Engineer: The target is an HPt domain-containing protein from unclassified Bacteroidota, possibly just one domain of it, and the binder is a nanobody.

Target: MSTQEPKPYNLKKLSGFLGDDPQQVVEMIGLFLETIPPELVLLKENAARGCFDEVATIAHRIKPSLDVFDLQQAMKVIRTLELFSKDGATQREVPALVEELTVTLQYALKIMADELRH

Starting nanobody: EVQLQASGGGLVQAGGSLRLSCAASGRTLSINATAWFRQAPGKEREFVTAITRRAGRTSYTDSVKGRFTISRDNAKNTVYLEMNSLKPEDTAVYYCATILYNENGNYPNEDEYDYWGQGTQVTVSS

Folding the sequences together gives this model.
């Protein structure tokens, strides 16, 4: 049971967008849990293949969802990932950034899933 | 916390069709995805198909692609399996199961599923 550790995400912004409707917040958490894990798999696959333009595209695509959940640590990592994917001098770092993003988001996703079970 | 009731099985001739239903009750908002597995006599249980609750993303095992269609009606908390062009090798007990969170979005691994229904028998005669 999650107890007193600070959450890696914040629902204030999302709730505001949804008119403070708790059922709509639950639906958006559920959708996030369904959609982000496949995106992380695609990031890993494209980074491993050296398809860095696709890594940047995927990172750009998921960034708004991270912003809405106020995932501040994941936002820092994904901004760096997108920037480094576009620059040949930094592309060597991309696989490590994808792994860092994955670990960061998986931690948040597990806490969100646990909260939804309540 | 989630209870599942599978229904709609029966006896049908090869080439025929059946529609299975999996009705969920309890804490259904926590469901991420619902899947169908099947177990033929003397065989291990195998993955057939899955659908995610909210996005509706589907996956199918190769042997049923183009013949089976999974769908959901979230207002009724029910998942359906439309089975067409049935073959004798489709004969099995069909089980529905739900997963609450899958880290990799990989639905075929039965060990990840949290809740299971009783199953419904499908028999396809030659």
């Amino acid at each position: 049971m999650s107890t007193q550790e600070p959450k890696p995400y914040n629902l204030k912004k999302l709730s505001g967008f949804l008119g403070d409707d708790p059922q709509q917040v639950v639906e958006m958490i559920g959708l996030f849990l369904e959609t982000i894990p496949p995106e992380l798999v695609l990031l890993k696959e494209n980074a491993a293949r050296g398809c860095f333009d696709e890594v940047a595209t995927i990172a750009h695509r998921i960034k708004p969802s991270l912003d809405v959940f106020d995932l501040q640590q994941a936002m820092k990592v994904i901004r760096t990932l997108e920037l480094f994917s576009k620059d040949g001098a930094t592309q060597r770092e991309v696989p490590a950034l994808v792994e860092e993003l994955t670990v960061t988001l998986q931690y948040a996703l597990k806490i969100m899933a646990d909260e939804l079970r309540h | 916390e989630v209870q599942l009731q599978a229904s709609g099985g029966g006896l049908v001739q090869a080439g025929g069709s059946l529609r299975l239903s999996c009705a969920a009750s309890g804490r259904t908002l926590s469901i991420n995805a619902t899947a169908w597995f099947r177990q033929a006599p003397g065989k291990e249980r195998e993955f057939v198909t899955a659908i995610t609750r909210r996005a509706g993303r589907t996956s199918y095992t190769d042997s049923v692609k183009g013949r089976f269609t999974i769908s959901r009606d979230n207002a009724k908390n029910t998942v359906y399996l439309e089975m067409n062009s049935l073959k004798p090798e489709d004969t099995a007990v069909y089980y529905c199961a739900t997963i609450l969170y899958n880290e990799n979005g990989n639905y075929p691994n039965e060990d990840e599923y949290d809740y299971w229904g009783q199953g419904t028998q499908v028999t396809v005669s030659s």

Where is the site?

Analyst: On helical stretches spanning target Val26 to Val41 and Gln106 to Arg117, plus the terminal His118. Numbering is sequential along each chain. Every structure and binding change here is computed, not measured.

Engineer: Take aspartate in place of binder Asn102 and Asn104, and tryptophan in place of Glu103, all in CDR3. The asparagines graze target Pro37; Glu103 hydrogen-bonds to target Gln106. Should this variant be avoided?

Analyst: Yes, predicted binding drops sharply. No reliable pose emerges, so the contacts offer no explanation.

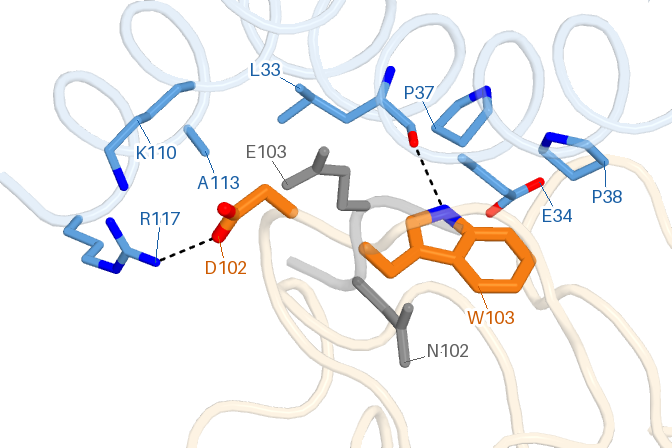
Tryptophan at 103 and aspartate at 102 near target Pro37 and Lys110, with old side chains gray, new ones orange and target residues blue. Each close-up shows one of several predicted models, with close polar atoms joined by dashes; the text goes by what most predictions agree on, which may be fewer bonds.

Engineer: Try serine in place of Asn32, asparagine in place of Leu100 and lysine in place of Gly105. Leu100 rests against target Arg117; the others make only glancing contact. What affinity change is expected?

Analyst: A large decrease, without a dependable pose. Losing leucine's nonpolar surface may contribute.

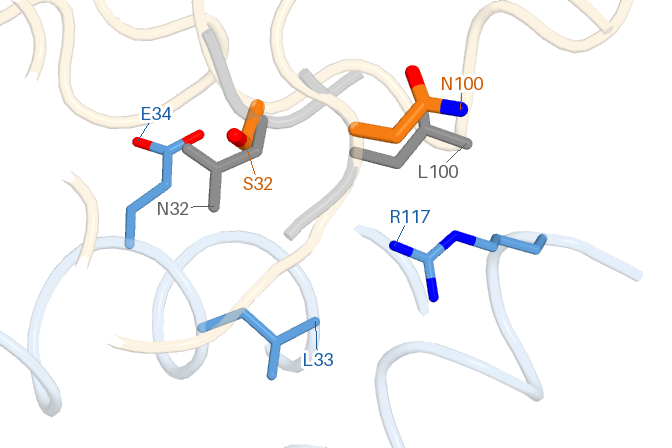
Serine at 32 and asparagine at 100, with target Leu33, Glu34 and Arg117.

Engineer: Any binding penalty from glycine in place of Ser30, leucine in place of Ala55 and methionine in place of Asn104? Ala55's backbone hydrogen-bonds to target Glu34; the others are peripheral.

Analyst: Yes, a heavy predicted penalty. Leu55 keeps that bond and meets target Leu31 and Thr35, but the binder shifts, and its Arg57 leaves target Pro38. No single cause stands out.

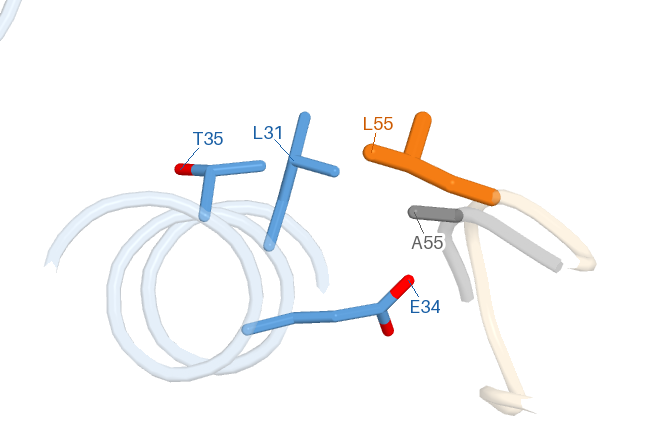
Leucine at 55 beside target Leu31, Glu34 and Thr35.

Engineer: Consider tyrosine in place of Arg27, lysine in place of Arg54, glutamine in place of Leu100 and asparagine in place of Glu103. Arg27 hydrogen-bonds to the target's terminal backbone, Arg54 forms a salt bridge with target Glu27, and the others contact Arg117 and Gln106. Should we avoid this?

Analyst: Yes, modelled binding falls steeply and the pose is uncertain. Altering several anchors together may be too disruptive.

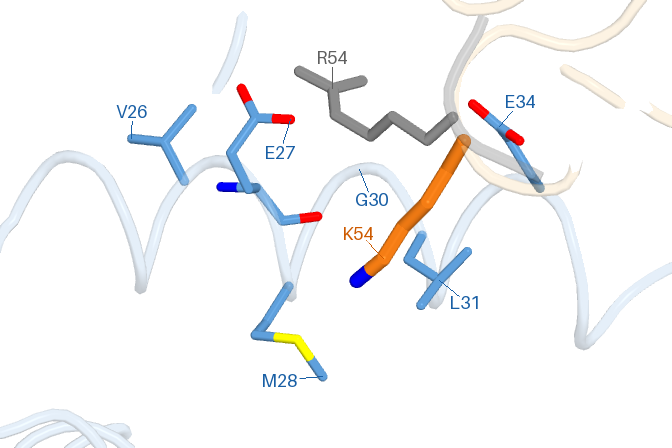
Lysine at 54, superimposed on the earlier pose, near target Glu27, Leu31 and Glu34.

Engineer: What is the expected affinity change with lysine in place of Arg27, at the target's terminus, and serine in place of Asn104, which skims target Pro37, Val41 and Gln106?

Analyst: An increase, making this the best design so far. Lys27 still bonds to target Arg117's backbone. Binder Asn32 gains a bond to target Leu33's backbone, and binder Tyr101 reaches Lys110. The smaller serine may let the loops settle, though either substitution could be responsible.

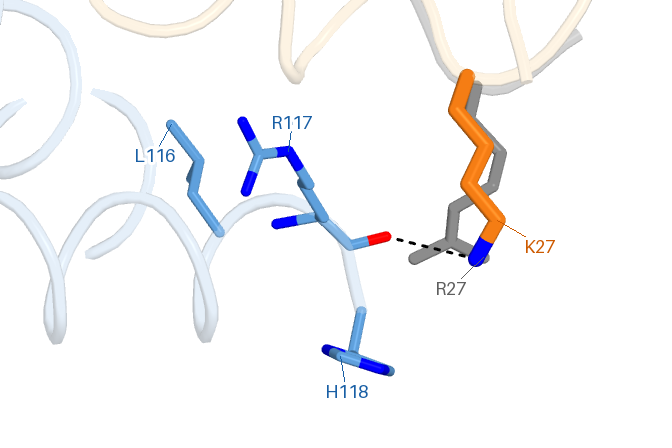
Lysine at 27 beside target Leu116, Arg117 and His118.

Engineer: From there, any penalty from proline in place of Ser30, lysine in place of Arg57 and phenylalanine in place of Tyr107? Arg57 lies against target Pro38; the others brush Leu116 and Glu34 respectively.

Analyst: Yes, a severe one is predicted, with no trustworthy pose to show why.

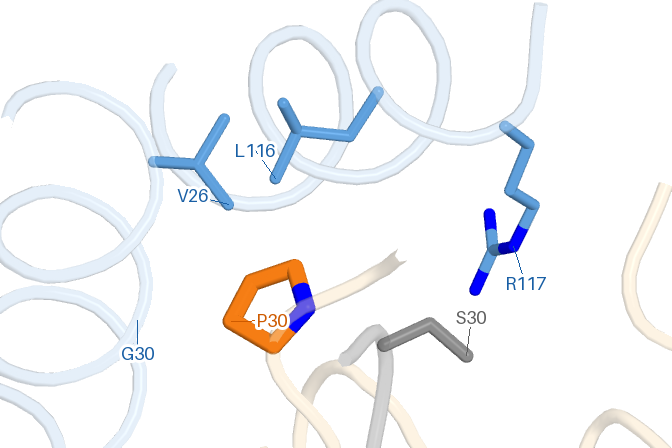
Proline at 30 near target Val26, Leu116 and Arg117.

Engineer: Should we avoid leucine in place of Ala55, backbone-bonded to target Glu34, with threonine in place of Glu103, now salt-bridged to target Lys110?

Analyst: In this combination, yes: predicted binding plunges. Leu55 meets target Leu31 and Thr103 meets Leu109, but the salt bridge goes, and binder Asn32 loses its hold on Leu33 and Glu34. Those losses may outweigh the gains.

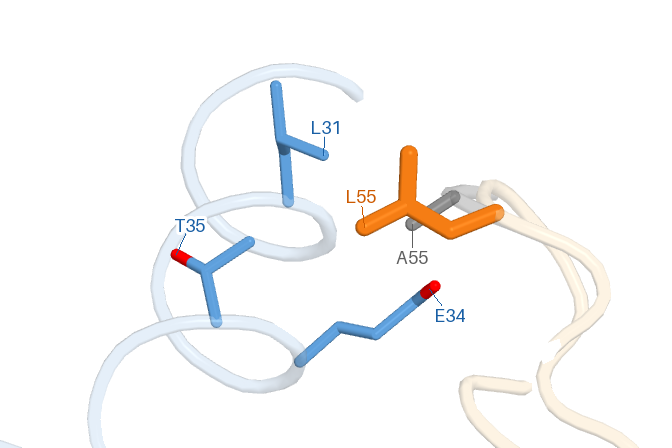
Leucine at 55 with target Leu31, Glu34 and Thr35.

Engineer: Take proline in place of Leu29, leucine in place of Asn32, tyrosine in place of Leu100 and threonine in place of Glu103. The old residues respectively graze target Leu116, hold Leu33 and Glu34, lean on Arg117 and pair with Lys110. What affinity change is expected?

Analyst: An increase, and all four join the best design so far. Leu32 nestles against target Leu33 and Glu34, and Thr103 against Gln106. Tyr100 covers target Ala113 and Arg117 and hydrogen-bonds to target Asp114. A ring with a hydroxyl plausibly suits this mixed nonpolar and charged surface, though the credit is shared.

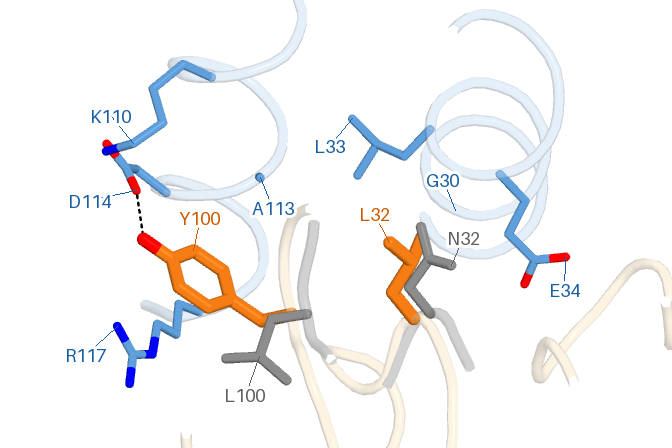
Tyrosine at 100 and leucine at 32, with target Leu33, Glu34, Ala113, Asp114 and Arg117.

Engineer: Any penalty from arginine in place of Lys27, leucine in place of Ala55 and isoleucine in place of Tyr100? They currently engage the target's terminal backbone, Glu34 and the Ala113 patch.

Analyst: Yes, a large modelled penalty. Leu55 reaches target Leu31, but Arg27 hardly contacts anything and Ile100 has no stable partner. Losing tyrosine's reach and hydroxyl probably matters.

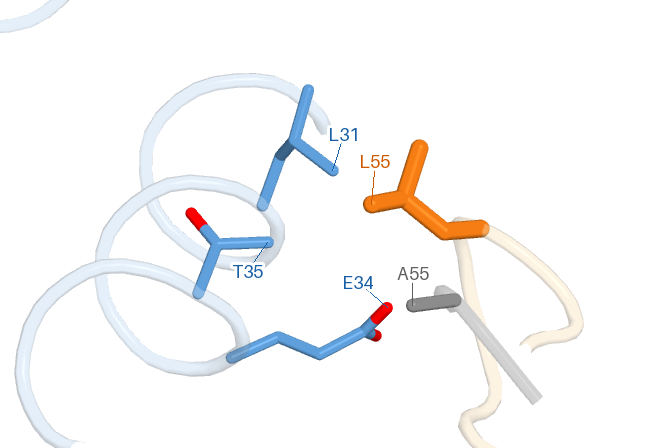
Leucine at 55 alongside target Leu31, Glu34 and Thr35.

Engineer: Should valine in place of Leu32, lysine in place of Ala55 and leucine in place of Tyr115 be avoided? The first two contact target Glu34; Tyr115 hydrogen-bonds to target Arg117.

Analyst: Yes, predicted binding collapses, leaving no convincing pose. Valine may be too short to span target Leu33 and Glu34.

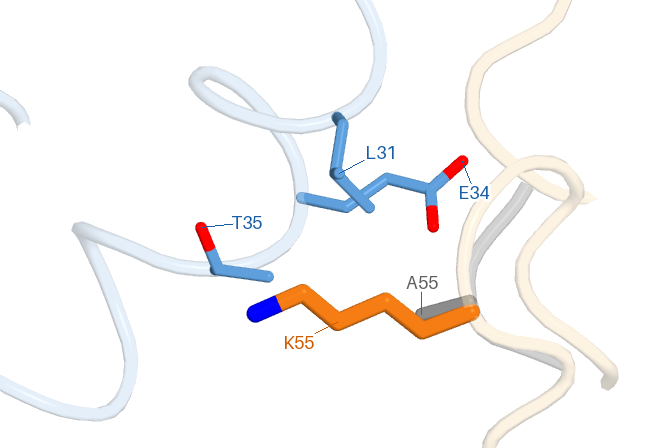
Lysine at 55, overlaid on the earlier pose, near target Leu31, Glu34 and Thr35.

Engineer: Try leucine in place of Thr103, phenylalanine in place of Gly105, serine in place of binder Asp114 and glycine in place of Tyr115. Thr103 touches target Gln106, Gly105 skims Pro37, and the other two sit by Arg117. What is the expected affinity change?

Analyst: A large decrease. Leu103 adds target Leu109 and Phe105 covers Pro37, Pro38 and Val41, but positions 114 and 115 disengage, and binder Tyr100 loses target Ala113 and Asp114. The added bulk may pull CDR3 out of position.

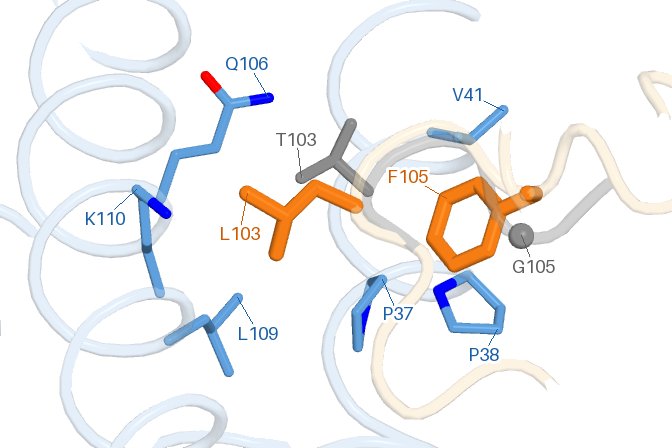
Leucine at 103 and phenylalanine at 105, with target Pro37, Pro38, Val41, Gln106 and Leu109.

Engineer: Any penalty from asparagine in place of Tyr100, aspartate in place of Asn102 and tryptophan in place of binder Asp114? Tyr100 holds the target's Ala113 patch; the others brush Pro37 and Arg117.

Analyst: Yes, a predicted penalty. The binder docks differently, with Trp114 against target Lys13, Phe17 and Val68. Perhaps removing tyrosine loosens the original site while tryptophan favors another.

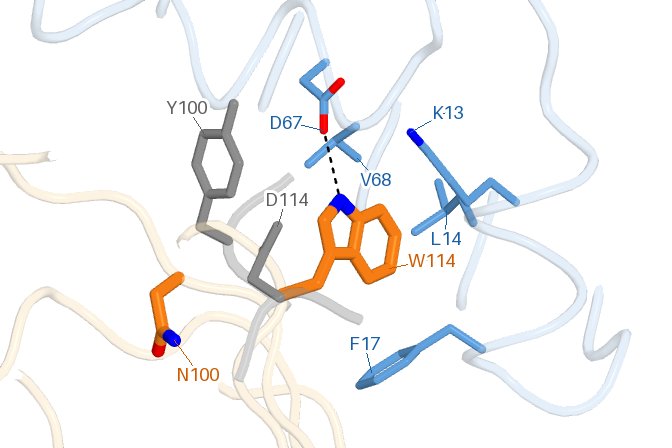
Tryptophan at 114 and asparagine at 100, with the binders superimposed, and target Lys13, Phe17 and Val68.

Engineer: Should we avoid arginine in place of Lys27, leucine in place of Ala55 and asparagine in place of Tyr115? They hydrogen-bond to the target's terminal backbone, Glu34 and Arg117 respectively.

Analyst: No, predicted binding rises, and this becomes the best design so far. Arg27 bonds to the backbone of target Leu116 and Arg117, Leu55 lies against Leu31, and Asn115 makes no lasting contact. Binder Tyr100 gains a bond to target Lys110. The same Arg27 and Leu55 fare badly alongside Ile100, so their value seems to depend on context.

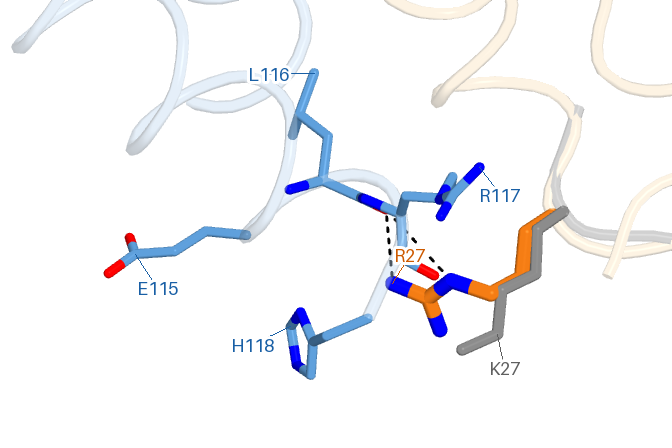
Arginine at 27 beside target Leu116, Arg117 and His118.

Engineer: Consider isoleucine in place of Leu32 and Thr103, glutamate in place of Arg53 and glutamine in place of Arg54. Leu32 contacts target Leu33, Thr103 touches Gln106, Arg53 grazes Glu34 and Arg54 pairs with Glu27. What affinity change is expected?

Analyst: A large decrease, with no credible pose. Making CDR2 more negative probably clashes with those target glutamates.

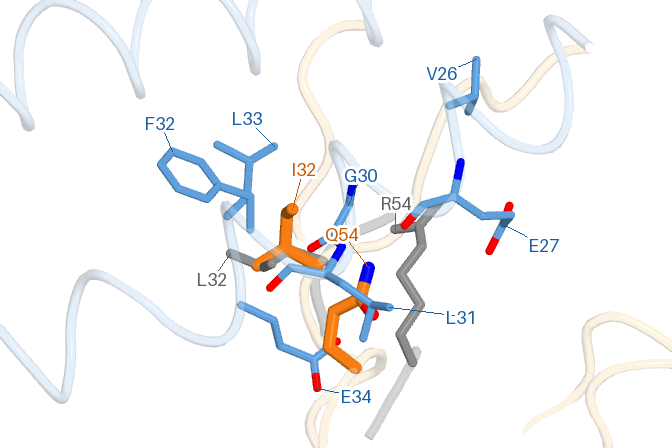
Glutamine at 54 and isoleucine at 32, placed on the earlier pose, near target Glu27, Leu33 and Glu34.

Engineer: Any penalty from lysine in place of Leu32, against target Leu33 and Glu34, and methionine in place of Ser104, skimming target Pro37, Pro38 and Val41?

Analyst: Yes, a steep predicted one, and the pose is unresolved. Charge beside Leu33 or bulk beside the prolines could be responsible.

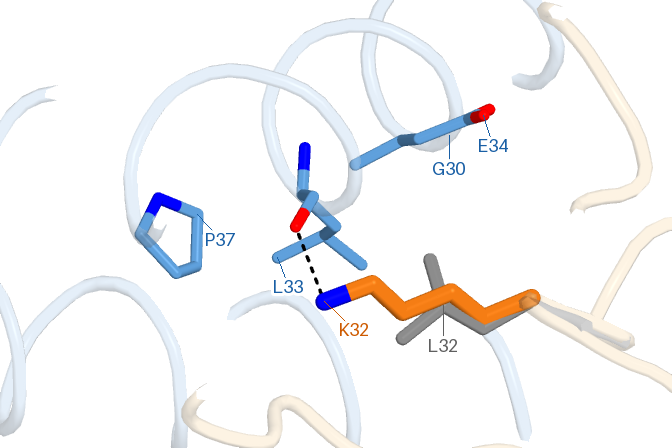
Lysine at 32 near target Leu33, Glu34 and Pro37.

Engineer: Take tyrosine in place of Leu32, isoleucine in place of Arg54, histidine in place of Tyr100 and threonine in place of binder Asp114. The old residues engage target Leu33, Glu27, the Ala113 patch and Arg117. Should this be avoided?

Analyst: Yes, modelled binding drops greatly, without a reliable pose. Removing the salt bridges at binder positions 54 and 114 likely contributes.

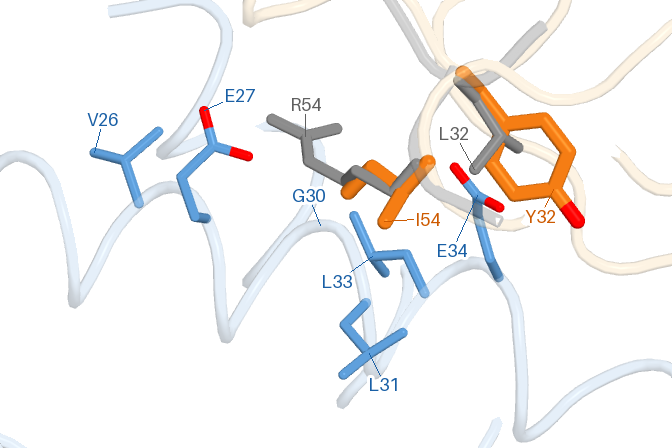
Isoleucine at 54 and tyrosine at 32, with target Glu27, Leu31, Leu33 and Glu34.

Engineer: What is the expected affinity change with glycine in place of Arg27, aspartate in place of Leu32, isoleucine in place of Ser104 and phenylalanine in place of Tyr107? Arg27 grips the target's terminus, Leu32 contacts Leu33 and Glu34, and the others are peripheral.

Analyst: A large decrease, with the pose in doubt. Glycine cannot reach as arginine does, and aspartate may repel target Glu34.

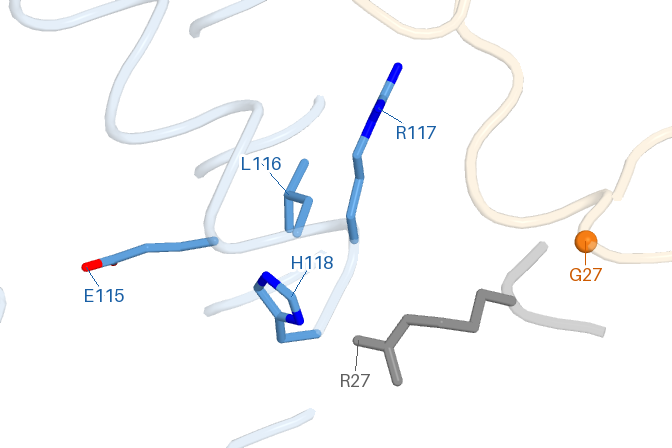
Glycine at 27 near target Leu116, Arg117 and His118.

Engineer: Which design is best overall?

Analyst: The one carrying Pro29, Leu32, Leu55, Tyr100, Thr103, Ser104 and Asn115, with Arg27 restored. It has a confidently modelled interface and is predicted to bind far better than the start.

Its sequence: EVQLQASGGGLVQAGGSLRLSCAASGRTPSILATAWFRQAPGKEREFVTAITRRLGRTSYTDSVKGRFTISRDNAKNTVYLEMNSLKPEDTAVYYCATIYYNTSGNYPNEDEYDNWGQGTQVTVSS

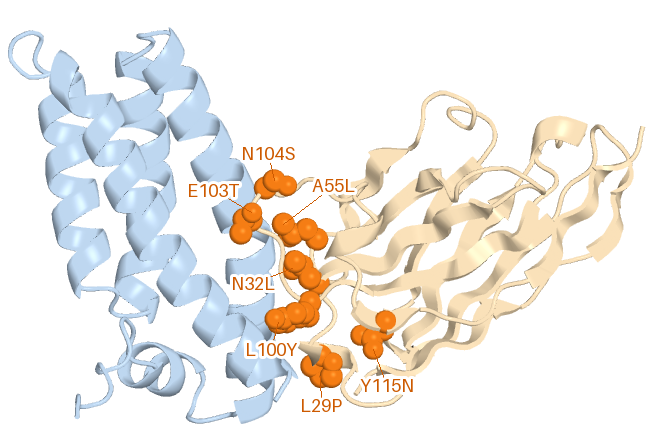
The final complex, target pale blue and binder pale orange, with side chains differing from the start as orange spheres.

Engineer: What does this target want from a binder?

Analyst: The predictions favor binder Tyr100 and Tyr101 along the target helix from Gln106 to Arg117, combining ring packing with hydrogen bonds, and binder Asp114 pairing with Arg117. On the other helix, they favor binder Arg54 facing Glu27, Thr52 and the CDR2 backbone bonding to Glu34, and leucines at 32 and 55 against target Leu33 and Leu31, though Leu55 depends on context. Binder position 27 suits a long basic side chain reaching the target's terminal backbone.

They disfavor variants that replace Tyr100 or Arg54, put charge at 32, or add bulk at 104 or 105. Because substitutions always come in groups, these preferences remain inferences.